# Shaping a minibinder against a Nitunavirus DUF4283 protein

The target is a DUF4283 domain-containing protein from Nitunavirus. Its site is mostly helical, with aromatic and aliphatic side chains lying among charged ones.

Target sequence: MKEMSLLKNLMYFRNFYKGRSKWARKKYEKIKAEGQTRFTVMSDEEALVLWDTRAADYRCFGNMLNKIVNDHLKKTSLEESVWVKVLKPFGYYIEDHPIGELMKVDLIHVNDLVKDGYVKIVVNNMGENNPVDVDLDHLDPFEAEIIQPSEE

Starting binder, 91 residues: LRELSRQFEADDREFARLSLQAIRAIMAGDEDGYARTLRKMPASLIPVVEQLVYLVRNPGDPERAFRGFLAAFDRYFEVRIAENLERLRAQ

Computed backbone of the complex, before any changes:
Amino acid sequence: MKEMSLLKNLMYFRNFYKGRSKWARKKYEKIKAEGQTRFTVMSDEEALVLWDTRAADYRCFGNMLNKIVNDHLKKTSLEESVWVKVLKPFGYYIEDHPIGELMKVDLIHVNDLVKDGYVKIVVNNMGENNPVDVDLDHLDPFEAEIIQPSEE
Amino acid sequence: LRELSRQFEADDREFARLSLQAIRAIMAGDEDGYARTLRKMPASLIPVVEQLVYLVRNPGDPERAFRGFLAAFDRYFEVRIAENLERLRAQ
Repeated sequence: MKEMSLLKNLMYFRNFYKGRSKWARKKYEKIKAEGQTRFTVMSDEEALVLWDTRAADYRCFGNMLNKIVNDHLKKTSLEESVWVKVLKPFGYYIEDHPIGELMKVDLIHVNDLVKDGYVKIVVNNMGENNPVDVDLDHLDPFEAEIIQPSEE
Repeated sequence: LRELSRQFEADDREFARLSLQAIRAIMAGDEDGYARTLRKMPASLIPVVEQLVYLVRNPGDPERAFRGFLAAFDRYFEVRIAENLERLRAQ
């Protein structure tokens, strides 16, 4: 229960900073192609270096959070489970699971199933794992902040 | 300029590594290892790690942990940007 809440929240933080890395890379590419859109005290060259640094920093911390997720998975009880959405059909225990199904998988299996593309974890923007399909990997970080439950 | 950019990324990797080491120490109950690791960090990184420690110790309070982590990381990043800009301009 508390271990499941920690894992879900670590995965949410990880995914959020991976999204921020992608957002920062997008900003970098826009400045590279079009120059800065507003007057600043930084040159375009300085701005490019600092946006590249921002993207790398977010990526490094996203990777660090993923390592903590993996450590936590190694310690978690086999009785813990996580809600996922099936992305590719697969057999799990004695049942076949079709694309689009919302199901629970054992916590010790979830990271490998996600890595291999069979499932994605379904969570709300507060990191609560439940059968709600939010695609955190494709959210703009600013849009993810807008989806917080307090807006609902 | 490419060399300095590589140095900035190497710094970010090192700070992420120290953060990981600190959290692993906390999860292992190694308070001395945690304290030693914090002493290796730039001061601006410490609040970020403290918010992750808060999450580890209070997993039922994710909203406070997330907001605290965002705020601490934004402050850390502002310091990193200012330092890196100073290093760019010193070249």

The structures and changes in binding described here are all predicted, and none is measured. Each step edits the best binder so far, called the parent, and its edits are carried forward only if it comes out ahead.

## Step 1. Position 66

What does F to Y at position 66, in helix 4, do? Predicted binding stays about the same. Both rings rest on the target's Y12 and F13. Tyrosine gains a hydrogen bond to target N9 but leaves F16, possibly an even trade.

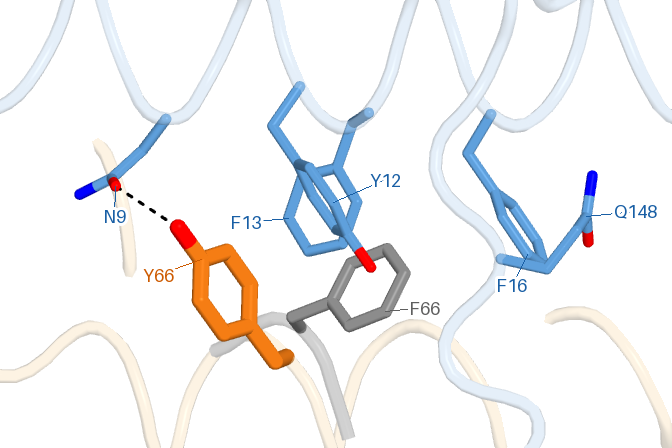
F to Y at position 66 near target N9, Y12, F13 and F16, with the old side chain gray, the new one orange and target residues blue. Only one of the repeated predictions is pictured each time, with dashes for its possible hydrogen bonds; a bond that most other predictions lack is treated as absent in the text.

## Step 2. Positions 9 and 20

How does helix 1 take E to Y at position 9 with L to I at position 20? Predicted affinity falls. Position 9 exchanges a salt bridge with target R59 for a hydrogen bond to D52, while isoleucine keeps target M64 and K67 but loses I68. Either loss could be responsible.

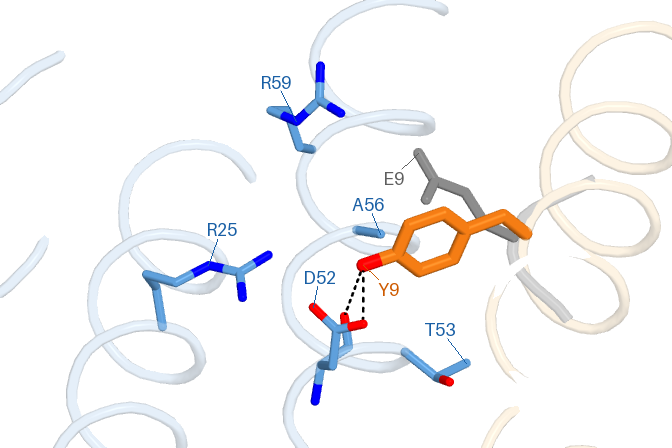
E to Y at position 9, with target D52, A56 and R59.

## Step 3. Positions 16 and 23

What about A to V at position 16 and I to L at position 23, in the same helix? The pair is computed to be unfavorable. Both residues keep their partners and add target M64, which the binder's L52 stops touching. Crowding around that methionine is one possible explanation.

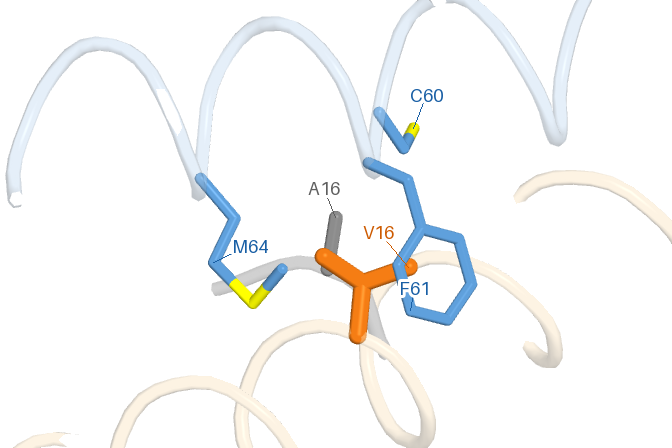
A to V at position 16, with target C60, F61 and M64.

## Step 4. Position 8

Does F to H at position 8, early in helix 1, matter? Predicted affinity hardly moves. Phenylalanine lies against target V49, whereas the more polar histidine meets T53 and hydrogen bonds to D57. The binder's L4 takes over the V49 contact, which may compensate.

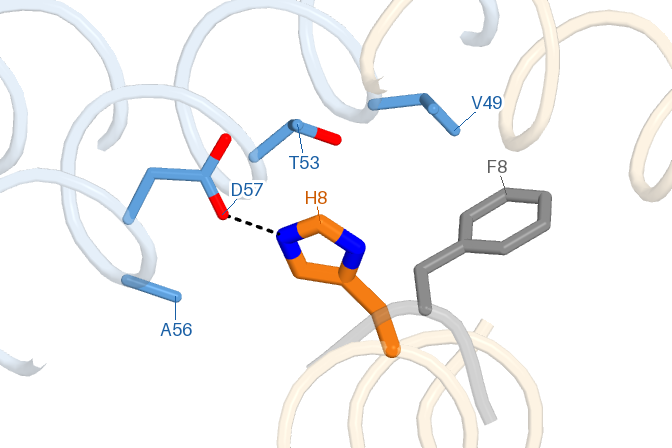
F to H at position 8, with target V49, T53 and D57.

## Step 5. Positions 59 and 88

What follows from P to H at position 59, in a loop, and L to N at position 88, in helix 4? Predicted binding is far weaker. In the parent, P59 nestles against target K2, S5 and L6 and makes a backbone hydrogen bond to N9, while L88 covers target E46 and V49. The variant cannot be placed reliably, so losing loop rigidity or hydrophobic cover is only a conjecture.

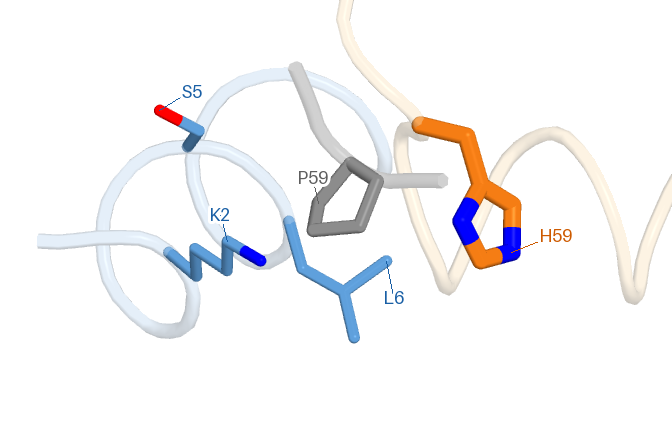
P to H at position 59 near target K2, S5 and L6, with the variant laid onto the parent's pose.

## Step 6. Position 89

And R to I at position 89, near the end of helix 4? The prediction is about level with the parent's. Arginine forms a salt bridge with target E46, which isoleucine only grazes. That ion pair seems to contribute little, as often happens when water competes for the charges.

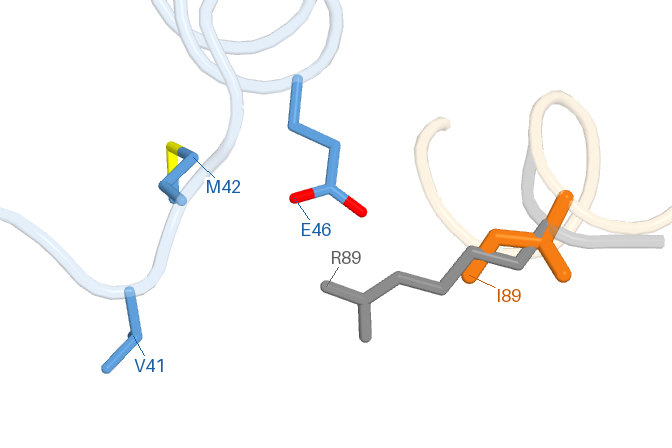
R to I at position 89, with target M42 and E46.

## Step 7. Positions 76 and 77

What if helix 4 takes Y to F at position 76 and F to Y at position 77? Predicted binding is essentially unchanged. Either ring at 76 merely brushes target D57 and F61. At 77, tyrosine keeps target R54 and gives up D57, so moving the hydroxyl yields no new hydrogen bond to the target.

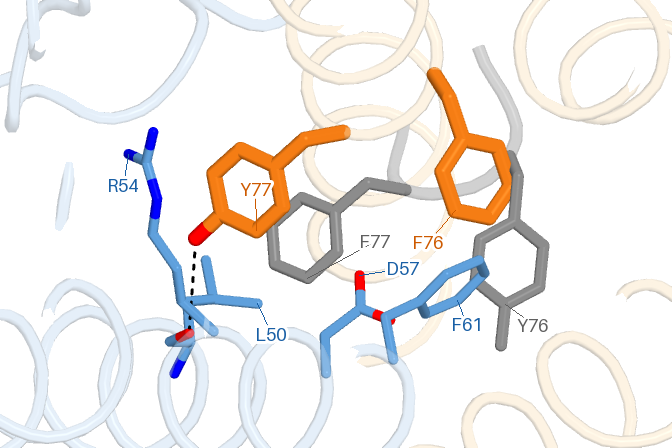
F to Y at position 77 and Y to F at position 76, with target R54, D57 and F61.

## Step 8. Position 27

How does M to D at position 27, in helix 1, fare? Predicted affinity rises, and this design becomes the parent. Methionine scarcely reaches target I68, H72 and K75, but aspartate hydrogen bonds to H72. Engaging that histidine plausibly outweighs the nearby negative charge of target D71. Elsewhere, the binder's R80 gains a salt bridge with target D57.

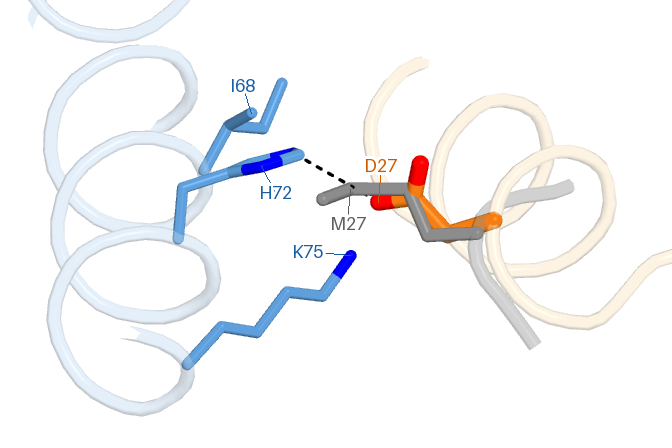
M to D at position 27, with target I68, H72 and K75.

## Step 9. Position 24

One turn away, what does R to K at position 24 bring? It comes out behind in the prediction. The charge is preserved, yet the salt bridge with target D71 goes, as does the hydrogen bond from binder D27 to target H72. Arginine's reach and broad guanidinium group probably suit this gap better.

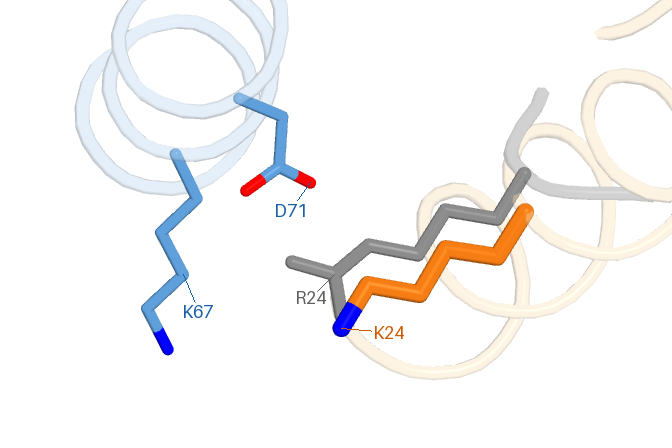
R to K at position 24, with target K67 and D71.

## Step 10. Positions 8 and 45

What happens with F to L at position 8 and, in helix 3, L to M at position 45? Predicted affinity decreases. Position 8 keeps target T53 and shifts from V49 to D52. At 45, leucine presses on target F61, while the more flexible methionine finds no lasting partner. That may be the cost, though the edits are not separated.

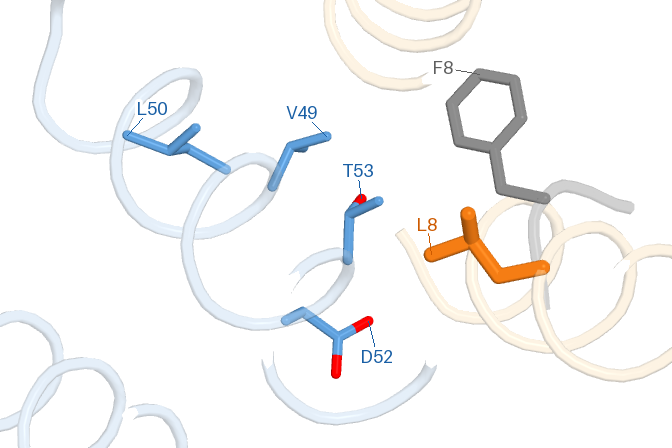
F to L at position 8, with target V49, D52 and T53.

## Step 11. Positions 1 and 12

Where do L to K at position 1, the N terminus, and D to A at position 12, in helix 1, lead? Predicted binding is far stronger, and both edits enter the parent. Lysine loses leucine's contacts with target E45 and V49. Aspartate hydrogen bonds to the backbone of target D57 but puts two negative charges together, whereas alanine fits against A56, D57 and C60 uncharged. Relief of repulsion is a likely explanation, although neither edit is tested alone.

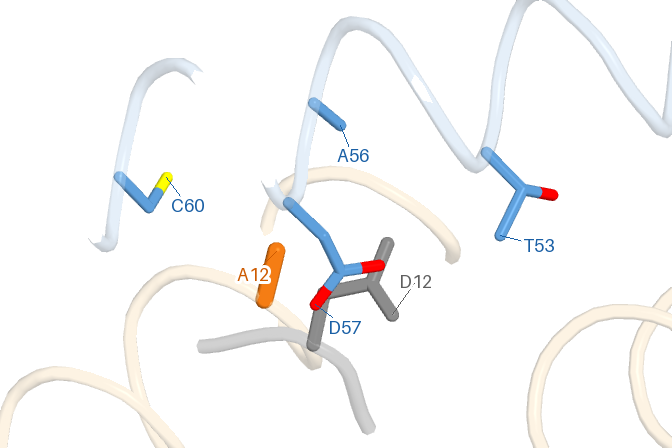
D to A at position 12, with target A56, D57 and C60.

## Step 12. Positions 62 and 77

How about P to G at position 62 with F to Q at position 77, both in helix 4? The pair is computed to be favorable and is carried forward. Glycine largely gives up proline's contact with target N9. Glutamine keeps the ring's contacts with target R54, D57 and Y58, and adds hydrogen bonds to Y58 and the R54 backbone. An amide may suit this polar patch, but the gain belongs to the pair.

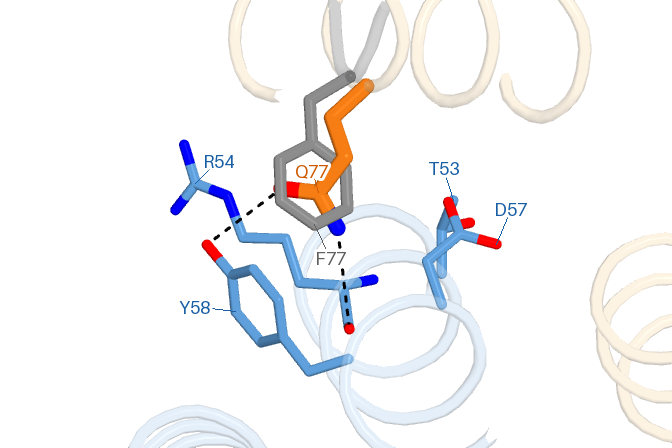
F to Q at position 77, with target R54, D57 and Y58.

## Step 13. Position 88

Does L to F at position 88 make a difference? Predicted affinity holds roughly steady. Both side chains lie on target E45, E46 and V49, so the larger ring finds no additional partner.

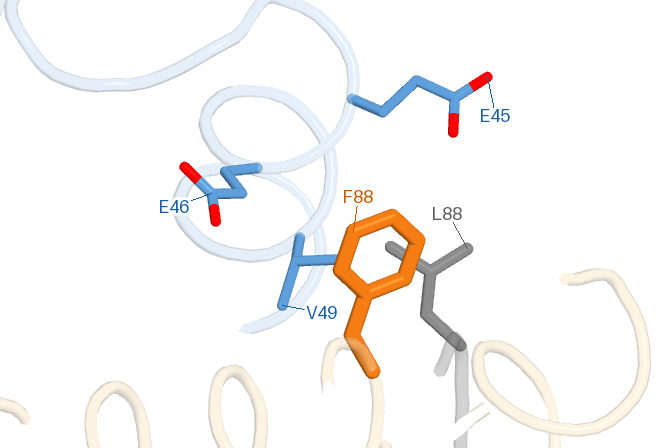
L to F at position 88, with target E45, E46 and V49.

## Step 14. Position 8

What comes of F to G at position 8? The design roughly ties with the parent in the prediction. Packing against target V49 and D52 disappears with the side chain. The contacts do not explain the tie, but the ring appears dispensable, as it does in step 4.

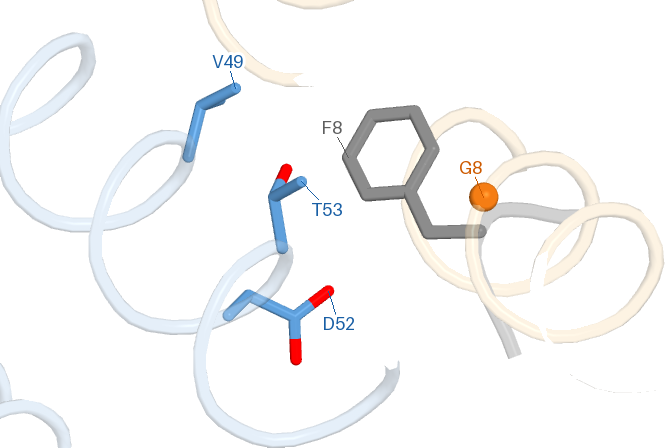
F to G at position 8, with target V49, D52 and T53.

## Step 15. Positions 80 and 88

How does helix 4 respond to R to P at position 80 and L to H at position 88? Predicted affinity falls sharply. Position 80 loses its packing on target T53 and its salt bridge with D57, and histidine retains only target V49 of leucine's partners. Proline, lacking a backbone NH, may also distort the helix. Either edit could contribute.

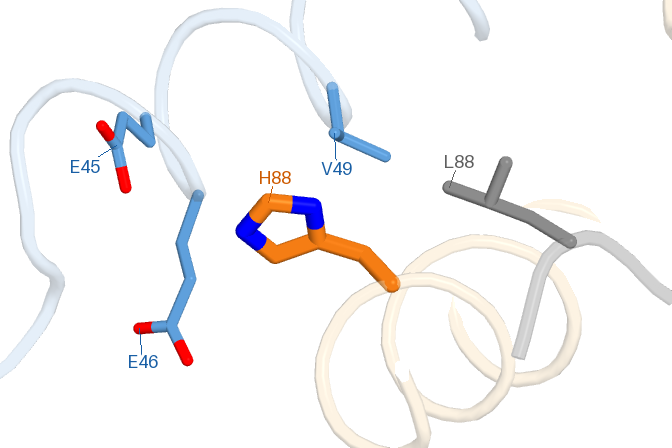
L to H at position 88 near target E45, E46 and V49, with the parent laid onto the variant's pose.

## Step 16. Positions 1 and 23

What of K to L at position 1 with I to V at position 23? Predicted binding changes little. In this parent, lysine forms a salt bridge with target E45, which leucine hardly touches. Valine preserves the contact with target I68. Since restoring leucine seems harmless, the gain in step 11 more likely comes from position 12.

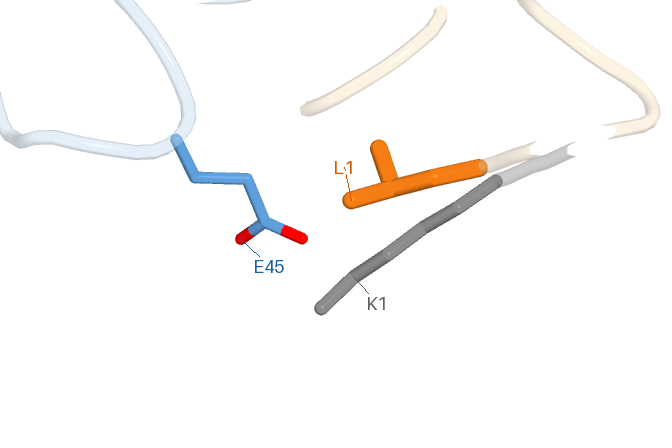
K to L at position 1, with target E45.

## Step 17. Position 73

What is the effect of F to V at position 73, in helix 4? The edit is computed to be about neutral. Valine keeps target Y17 and F61 but loses D57 and Y58. Packing around target F61 rearranges, with binder V48 arriving as F15 and A16 leave, which may help accommodate the smaller residue.

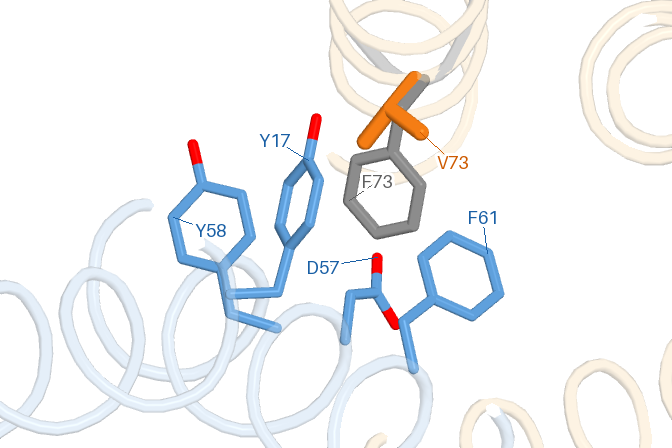
F to V at position 73, with target Y17, D57, Y58 and F61.

## Step 18. Positions 1 and 27

How do K to M at position 1 and D to L at position 27 compare with the parent? Predicted affinity is much the same. Methionine trades target E45 for L48 and V49. Leucine gives up aspartate's hydrogen bond to target H72 and its salt bridge with K75, but rests on H72 and avoids the like charge of D71. Contact with H72 may matter more than its kind.

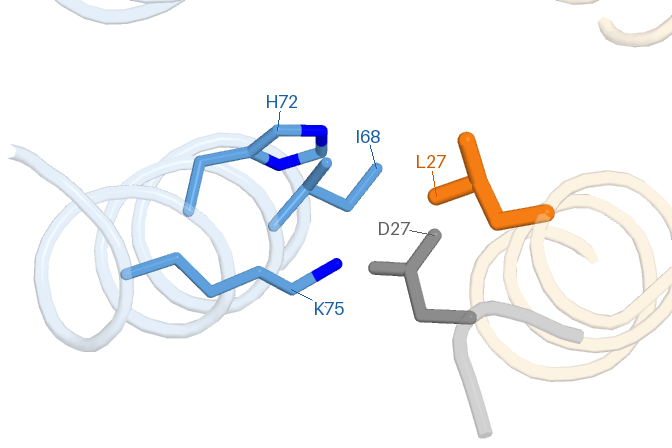
D to L at position 27, with target I68, H72 and K75.

## What this target wants

The best design comes from step 12, with predicted binding far stronger than that of the start. Its edits leave it with K1, A12, D27, G62 and Q77.

Final sequence: KRELSRQFEADAREFARLSLQAIRAIDAGDEDGYARTLRKMPASLIPVVEQLVYLVRNPGDGERAFRGFLAAFDRYQEVRIAENLERLRAQ

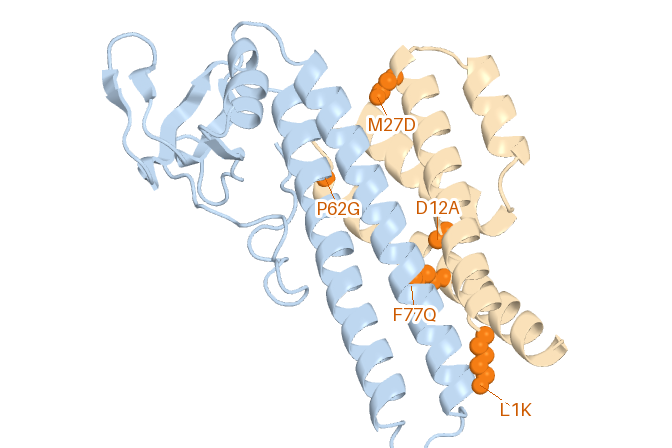
The final complex, with the target pale blue, the binder pale orange and side chains that differ from the start as orange spheres.

In the model, binder A16, L20, I23, L45 and L52 cover the hydrophobic stretch from target F61 to I68, while binder L55, F66, F69 and L70 meet the patch around target F13 and F16. Around this core, the predictions favor a small, uncharged residue at 12 beside target D57, arginine at 24 for target D71, and a side chain at 27 that engages target H72. They also favor glutamine at 77, tested together with glycine at 62. Positions 1, 8, 73 and 89 allow some latitude, and 88 accepts leucine or phenylalanine.

The predictions disfavor lysine at 24. On the evidence of paired edits, they also caution against an acid at 12, polar residues at 88, proline at 80 within the helix, replacing the loop's P59, and disturbing the binder's E9 salt bridge or its close packing around target F61, M64 and I68.